# Designing a minibinder against a Paenibacillaceae protein

The target was the mannosyl-glycoprotein endo-beta-N-acetylglucosamidase-like domain-containing protein from Paenibacillaceae.

Target sequence: MGRTSPKSNVGKVVGPTLPKGAVSGANLNKTLSGALKGQGNAFVSAGQKYGIDPALLAAIAIHETGNGSSSAAKNKNNVGGMMGKNGLMTFSSLQDGIDKMASNLKRNYIDKGLTTIEQIQKKYAPVGASNDPNNLNSNWINGVSKYYKMLS

Starting binder sequence: MEFSRREFLNAYEELAPKKLRKKFAKNSDGILEEFFEKVKDEFDEDDEENEEEILSKLIKKFIKSLLQ

The two are predicted to dock like this:
């Protein structure tokens, strides 16, 4: 503790430095709407299960679903755009959809050593030199960062 | 194996020529359906340790089929 610059831990969303109880389901519920309404504890549960800041999980779900307004959120319980063998996955409950999104982040980002929101964003939504005029990755970074700040 | 729609988009944008990327932007759901139809028999987890490499391989095969 204290030996590294506080800047090196900015945006850390995993590991033993996560503040316990800093993000509650009740606090998340202040922002969650649509199909996500009232589901703050599902994000807390997934965060505890996978070692991920629940505020990050909720921020991603809010951005990906238009805060619960998307058809995938309403009809498939799919909050992370998760796809499997048959396309967009359908989950039995919103908890299951949130868990699947969290599992993907754990396997493909956190387990690969990407432990800050900045590191995860660089891989998950790369802003490259490509000629992509729709700025989908910049919009993801901005939206997720906005909601993460609001929720944490 | 599993991936998000965004992970597909990132890999597709890296690998596809500009014309195919523009076509995808106009009808992303339809093209995703075509992708899964073309690769569904190869869409399993045999020997796979890296979902990113598997996805890249499948997208390359899909692109080749579109350019035929």
């Amino acid at each position: 503790m204290g030996r590294t610059s506080p800047k090196s831990n900015v945006g850390k969303v995993v590991g033993p430095t996560l503040p316990k109880g800093a993000v509650s389901g009740a606090n998340l519920n202040k922002t969650l709407s649509g199909a996500l309404k009232g589901q703050g504890n599902a994000f807390v549960s997934a965060g505890q299960k996978y070692g991920i800041d629940p505020a990050l999980l909720a921020a991603i779900a809010i951005h990906e679903t238009g805060n619960g307004s998307s058809s995938a959120a309403k009809n498939k319980n799919n909050v992370g755009g998760m796809m499997g063998k048959n396309g967009l996955m359908t989950f039995s409950s919103l908890q299951d959809g949130i868990d699947k999104m969290a599992s993907n982040l754990k396997r493909n980002y956190i387990d690969k050593g990407l432990t800050t929101i900045e590191q995860i964003q660089k891989k998950y939504a790369p802003v490259g030199a490509s000629n992509d005029p729709n700025n989908l990755n910049s919009n993801w970074i901005n939206g997720v960062s906005k909601y993460y700040k609001m929720l944490s | 194996m599993e991936f998000s729609r965004r992970e597909f988009l990132n890999a597709y944008e890296e690998l596809a020529p500009k014309k195919l990327r523009k076509k995808f932007a106009k009808n992303s759901d339809g093209i995703l359906e075509e992708f899964f139809e073309k690769v569904k028999d190869e869409f399993d987890e045999d020997d796979e340790e890296n979902e990113e490499e598997i996805l890249s391989k499948l997208i390359k095969k899909f692109i080749k089929s579109l350019l035929q």

Every complex here was modelled, and every binding outcome was predicted from those models rather than measured.

## The binder's opening loop and first helix

The first step swapped S to Q at position 4, in the binder's opening loop, and predicted binding was reduced. Serine had rested against the target's Y124 and hydrogen-bonded to it. Glutamine did the same, while also reaching M82 and bonding to N104. So the added contacts brought no benefit, perhaps because a longer side chain fitted this spot less comfortably. The starting design remained the template, the best design so far and the basis for the next swap.

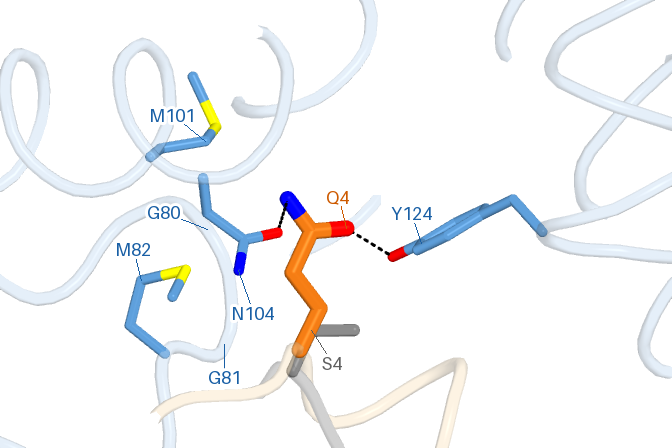
S to Q at binder position 4, with the old side chain gray, the new one orange, and target residues including M82, N104 and Y124 blue. Here and below, any dashes link polar atoms that lie close in one sampled model; the text follows the consensus of the predictions, so the two can differ.

The next step combined E to W at position 2 with R to L at position 6, and predicted binding was essentially unchanged. In the loop, tryptophan gave up salt bridges to the target's K100 and R107 but gained contact with M82 and N104. In the first helix, leucine stayed against the target's Y124 and W140 but lost arginine's polar links to E64, L136 and N137. New packing may have offset the losses, though the swaps were not separated. Neither was kept.

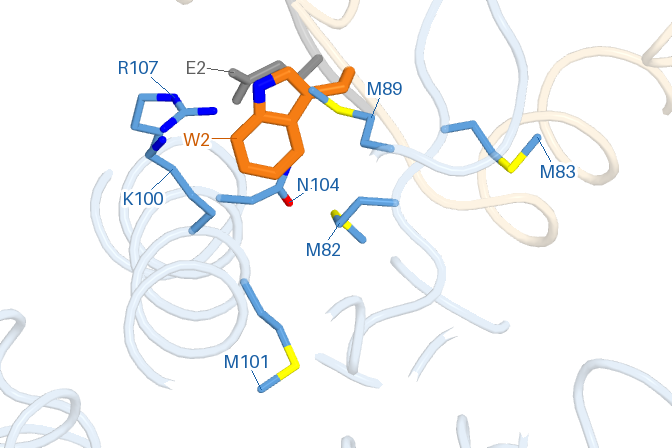
E to W at binder position 2, with target residues M82, M89, K100, N104 and R107.

With E to D at position 2 alone, computed binding again held about level. The shorter acid still paired with the target's K100 and R107, while its packing shifted from M89 and K100 to M82. That suggested either acid could serve this positively charged patch. The template kept E2.

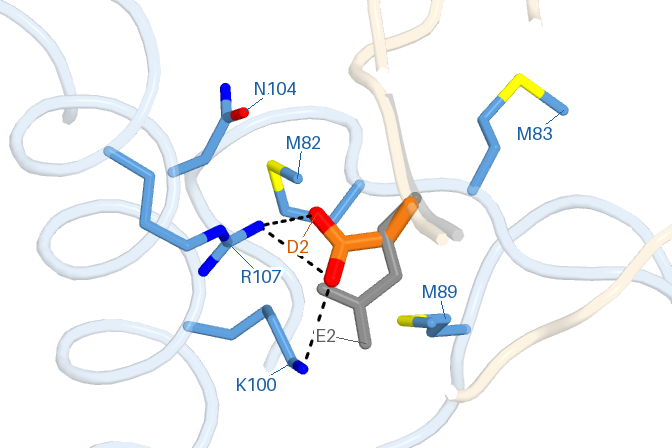
E to D at binder position 2, shown with the target's M82, M89, K100 and R107.

Swapping E to Y at position 7, in the first helix, made the modelled interaction weaker. Glutamate had hydrogen-bonded to the target's N104 and Y109 while lying against Y109 and Y124. Tyrosine found no lasting partner, and the binder's neighbouring R6 lost its hydrogen bonds to the target's L136 and N137. The ring probably could not settle where the acid had been.

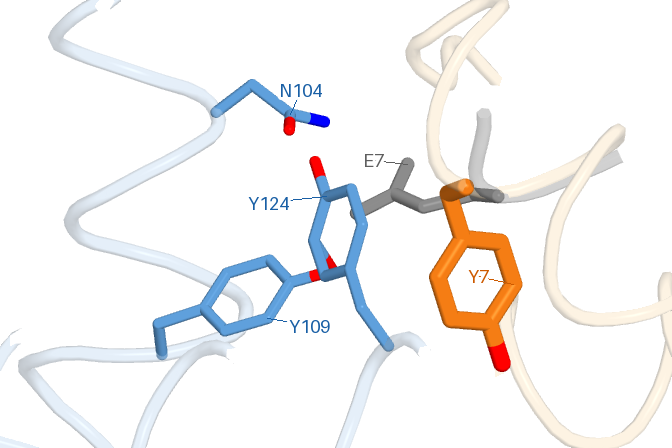
E to Y at binder position 7, beside target residues N104, Y109 and Y124.

What about a small side chain there? E to S at position 7 was also predicted to impair binding. Serine only grazed the target's Y109 and Y124, apparently too short to make glutamate's hydrogen bonds, and the binder's R6 lost its salt bridge to the target's E64. Bulk alone therefore could not explain this position's sensitivity, and E7 stayed.

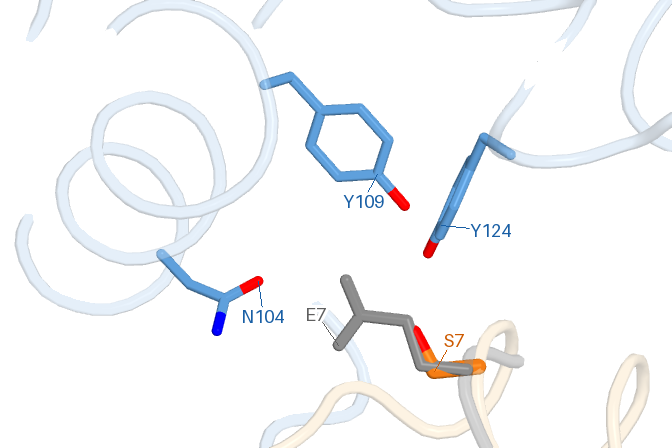
E to S at binder position 7, with the target's N104, Y109 and Y124.

Then came M to L at position 1 together with R to E at position 5, and predicted binding was improved. The contacts hardly explained it. Residue 1 still only brushed the target's loop around G84. Residue 5, in the first helix, kept its backbone hydrogen bond to the target's G81 and its packing against M83. Reversing the charge may have suited a target surface bearing several basic residues, but neither swap could be credited alone. Both entered the template.

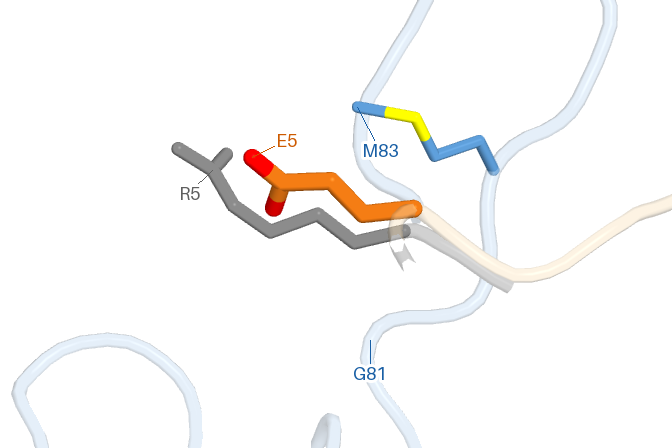
R to E at binder position 5, next to target residues G81 and M83.

Farther along the first helix, E to A at position 14 left computed binding about where it was. Neither side chain had a stable contact with the target, which fitted a position outside the working interface. Elsewhere the binder's E48 came to lie against the target's R107, with no evident benefit. The swap was not carried forward.

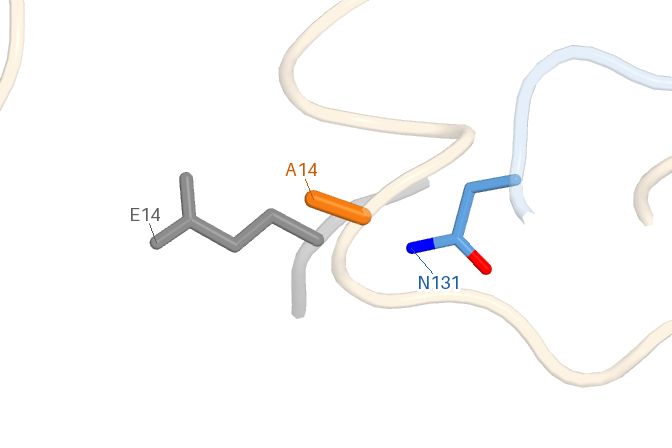
E to A at binder position 14, with the target's N131.

Computed binding went down with the next swap, E to R at position 7. Arginine lay against the target's Y124 and bonded to the backbone of K123, but abandoned the hydrogen bonds to N104 and Y109. Contacts gained elsewhere did not make up for it. Tyrosine, serine and arginine had now all lost those bonds, suggesting that the site favored an acceptor with glutamate's reach.

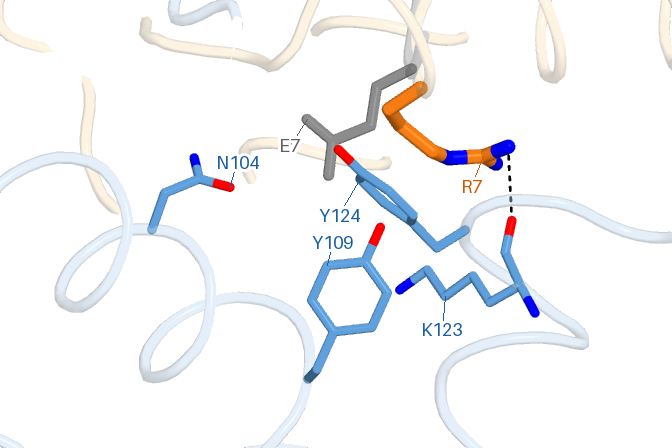
E to R at binder position 7, among target residues N104, Y109, K123 and Y124.

Swapping E to N at position 13, also in the first helix, made the modelled interaction stronger. Glutamate had only skimmed the target's N131, whereas asparagine settled against N131 and P133. A shorter, neutral amide may have been easier to accommodate against this loop than a charged group. The binder's E45 and E48 also picked up contacts with the target's K85 and R107, respectively. N13 joined the template.

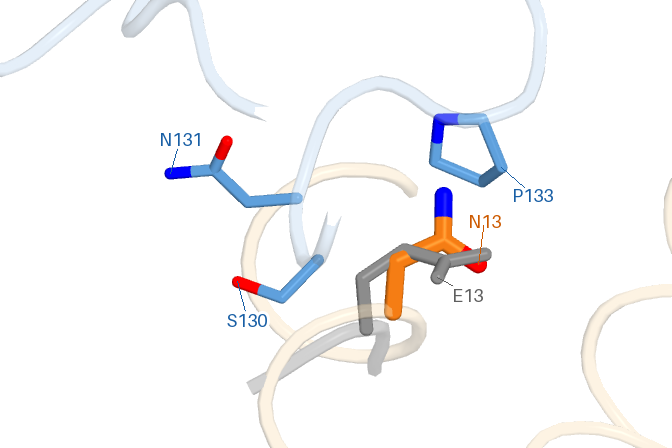
E to N at binder position 13, with target residues S130, N131 and P133.

Next, R to E at position 6 was predicted to impair binding. Arginine had formed a salt bridge with the target's E64, hydrogen-bonded to N137 and the L136 backbone, and lain along Y124, A125 and W140. Glutamate retained only the aromatic neighbours and placed its negative charge close to E64. Repulsion was a plausible cause, since neutral leucine had been tolerated here, although in company with another swap. R6 stayed.

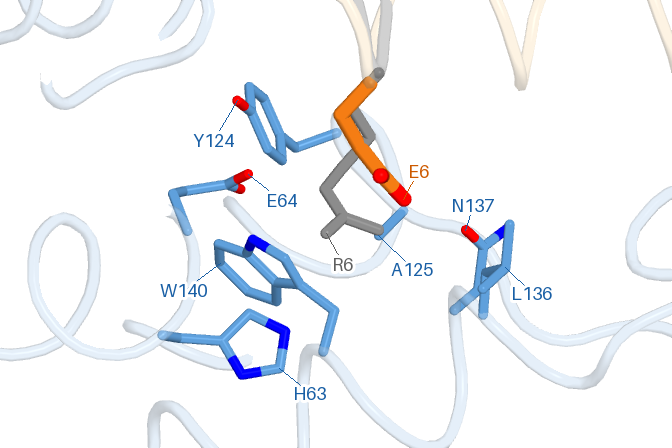
R to E at binder position 6, with the target's E64, Y124, L136, N137 and W140.

## The target's R107 helix and the loops around M83 and P126

In the binder's fourth helix, E to D at position 51 reduced predicted binding. Both acids made a salt bridge to the target's R107 and a hydrogen bond to N108, so the contacts offered no explanation. The shorter side chain might have reached those partners with poorer geometry. The template kept E51.

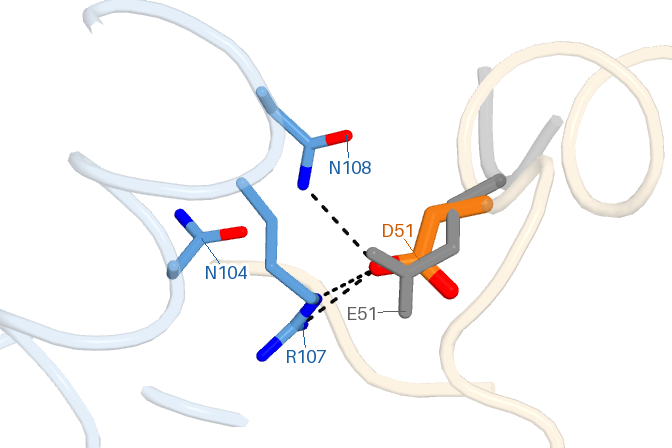
E to D at binder position 51, near target residues N104, R107 and N108.

The following step paired F to M at position 3 with F to L at position 36, and the modelled interaction got weaker. In the opening loop, methionine preserved the packing and the backbone hydrogen bond with the target's M83. In the third helix, leucine still met the target's M83 and K85 but no longer reached G87. Aromatic rings may have covered this loop better, though the cost could not be assigned to either swap. Both were dropped.

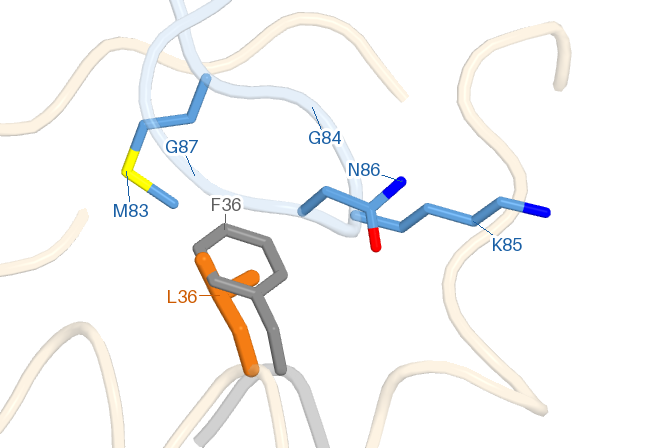
F to L at binder position 36, with the target's residues M83 through G87.

With E to F at position 2 and S to F at position 65, computed binding went down sharply. F2 made contact with the target's M82, K100, N104 and R107 but could not keep the salt bridge to K100. Residue 65, in the fourth helix, had no persistent target contact in either form. Meanwhile the binder's L32, F36 and F43 each lost some packing along the target's M83 loop, hinting at a wider shift. Tryptophan had been tolerated at position 2 in another pair, so losing the acid was not a sufficient explanation.

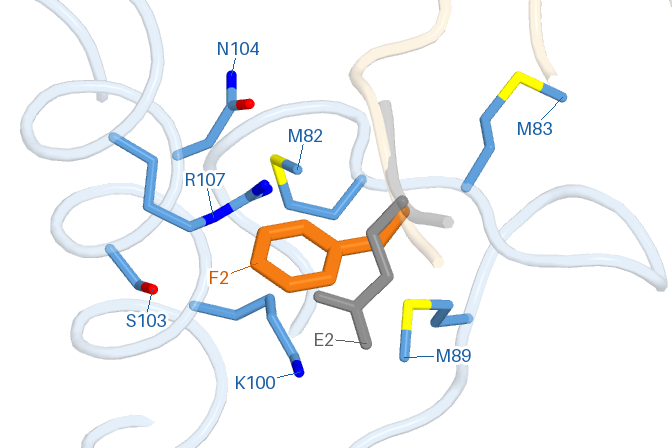
E to F at binder position 2, with target residues including M82, K100, N104 and R107.

Back in the first helix of the unchanged template, N to Y at position 10 weakened the modelled interaction. Asparagine had linked the target's Y124 backbone and N137 through hydrogen bonds while resting on P126. Tyrosine touched P126 and N131 but made neither bond. The extra surface was apparently a poor exchange for a well-placed amide, and N10 stayed.

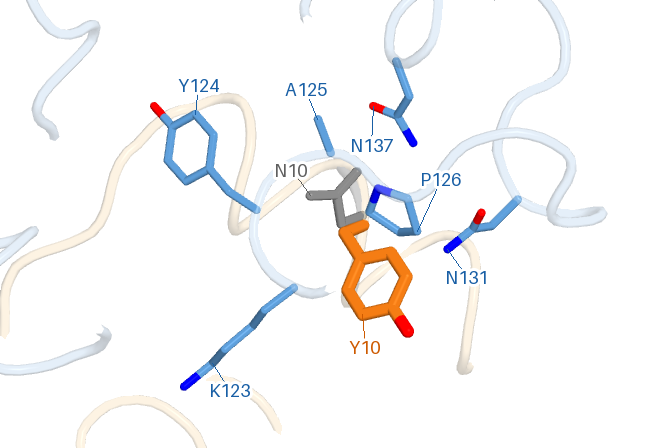
N to Y at binder position 10, with the target's Y124, P126, N131 and N137.

In the loop before the fourth helix, E to F at position 48 was predicted to improve binding. Glutamate had leaned on the target's R107 without forming a salt bridge, and phenylalanine had the same partner. An aromatic face can lie favorably against arginine's flat, positive group, which might explain the gain, although the contacts did not establish that arrangement. F48 went into the template.

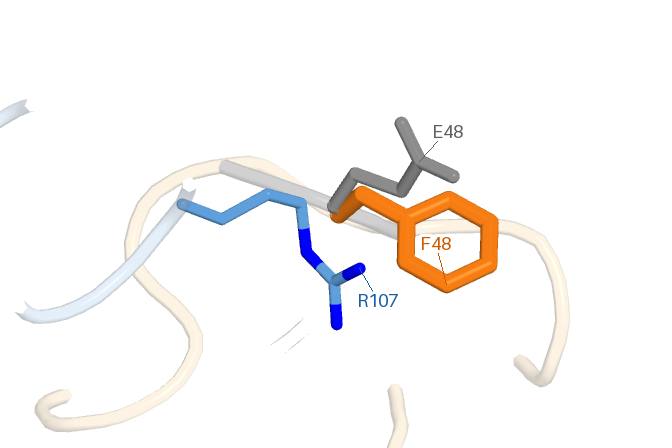
E to F at binder position 48, beside the target's R107.

## Around the target's N131 and N104, and the binder's N-terminus

Swapping E to K at position 14 left predicted binding effectively unchanged. Glutamate had made a glancing contact with the target's N131, and lysine held on to nothing. Since removing and reversing the charge had both made little difference, this position seemed to contribute little. The template kept E14.

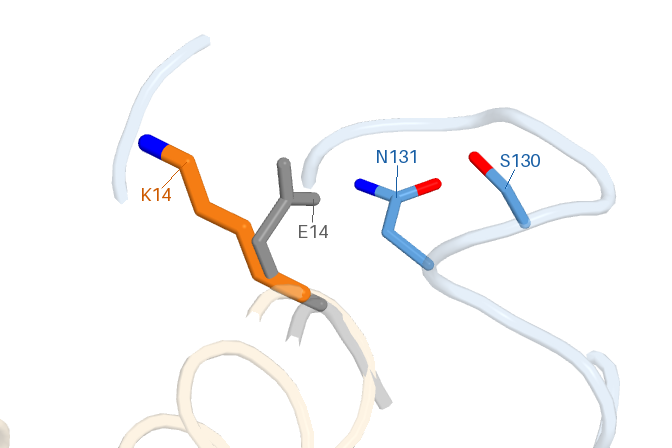
E to K at binder position 14, with target residues S130 and N131.

The next step joined S to E at position 4 with N to H at position 13, and predicted binding was greatly reduced. Like glutamine earlier, glutamate kept the bond to the target's Y124 and reached M82 and N104, and it also met G80. Histidine lay against the target's P133 instead of N131, and the binder's R6 lost touch with the target's A125. Crowding at position 4 would fit both steps, but histidine may have shared the cost. Neither swap was retained.

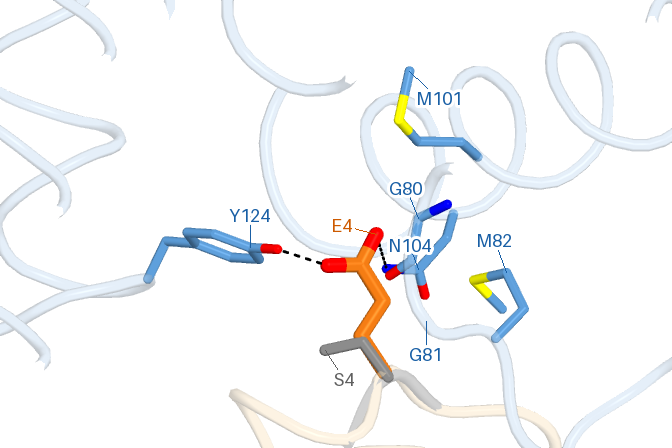
S to E at binder position 4, with the target's G80, M82, N104 and Y124.

In the fourth helix, E to R at position 52 sent computed binding down. Glutamate had formed a salt bridge with the target's K123. Arginine instead hydrogen-bonded to N104 and rested against N108. Those neutral partners apparently did not replace the pairing of opposite charges, and E52 stayed.

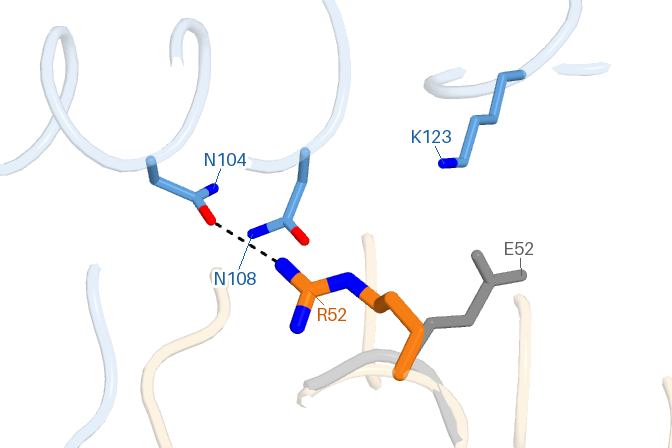
E to R at binder position 52, with target residues N104, N108 and K123.

Swapping L to M at position 1 restored the starting residue, and the modelled interaction got weaker. Leucine had lightly brushed the target's M83 and G84, while methionine made no sustained contact. Such faint contacts explained little, particularly as the binder's L9 and N13 gained packing elsewhere. Still, this step isolated a predicted benefit of L1, which was kept, while leaving the contribution of E5 unknown.

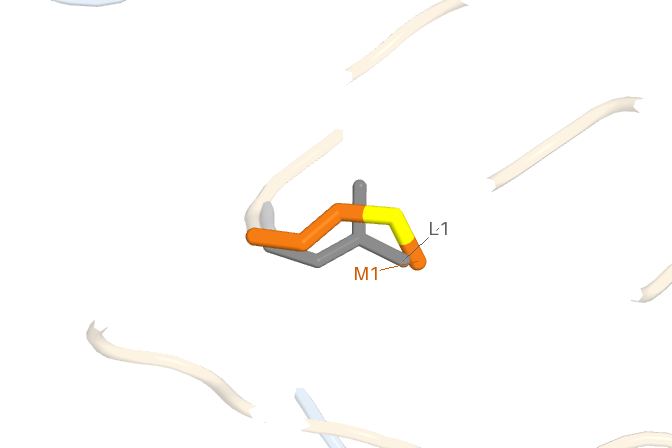
L to M at binder position 1, with no target residue near enough to be drawn.

## The whole interface

The best design carried M to L at position 1, R to E at position 5, E to N at position 13 and E to F at position 48. Its predicted binding was greatly improved over the start, and its interface was modelled with confidence.

Final binder sequence: LEFSEREFLNAYNELAPKKLRKKFAKNSDGILEEFFEKVKDEFDEDDFENEEEILSKLIKKFIKSLLQ

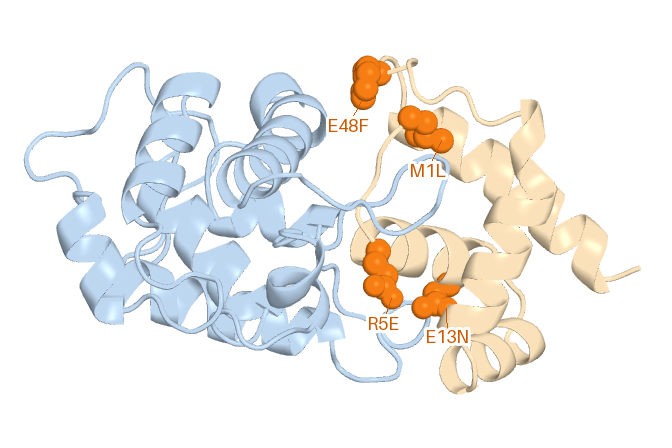
The final complex, with the target pale blue, the binder pale orange, and side chains that differ from the start as orange spheres.

So what did this target want? Around its Y124, the predictions favored precisely placed polar groups on the binder: a small serine at position 4, arginine at 6 facing the target's E64, glutamate at 7 for N104 and Y109, and asparagines at 10 and 13 for the nearby backbone, N137 and N131.

For the target's basic residues, they favored binder glutamates at 51 and 52, opposite R107 and K123, and an aromatic ring at 48 against R107. Either acid served at position 2. Along the target's M83 loop, the preferred binder made backbone hydrogen bonds from positions 3 and 5 and offered a hydrophobic surface, with leucine at 1 and phenylalanines at 3 and 36, the latter pair tested only together. Its L32 and F43 also lay there but were never varied.

The predictions argued against reversing the charge at binder positions 6, 7 or 52, lengthening residue 4, shortening residue 51, or trading the hydrogen bonds at 7 and 10 for bulky rings. They favored preserving that polar centre and refining the lighter contacts around its edge.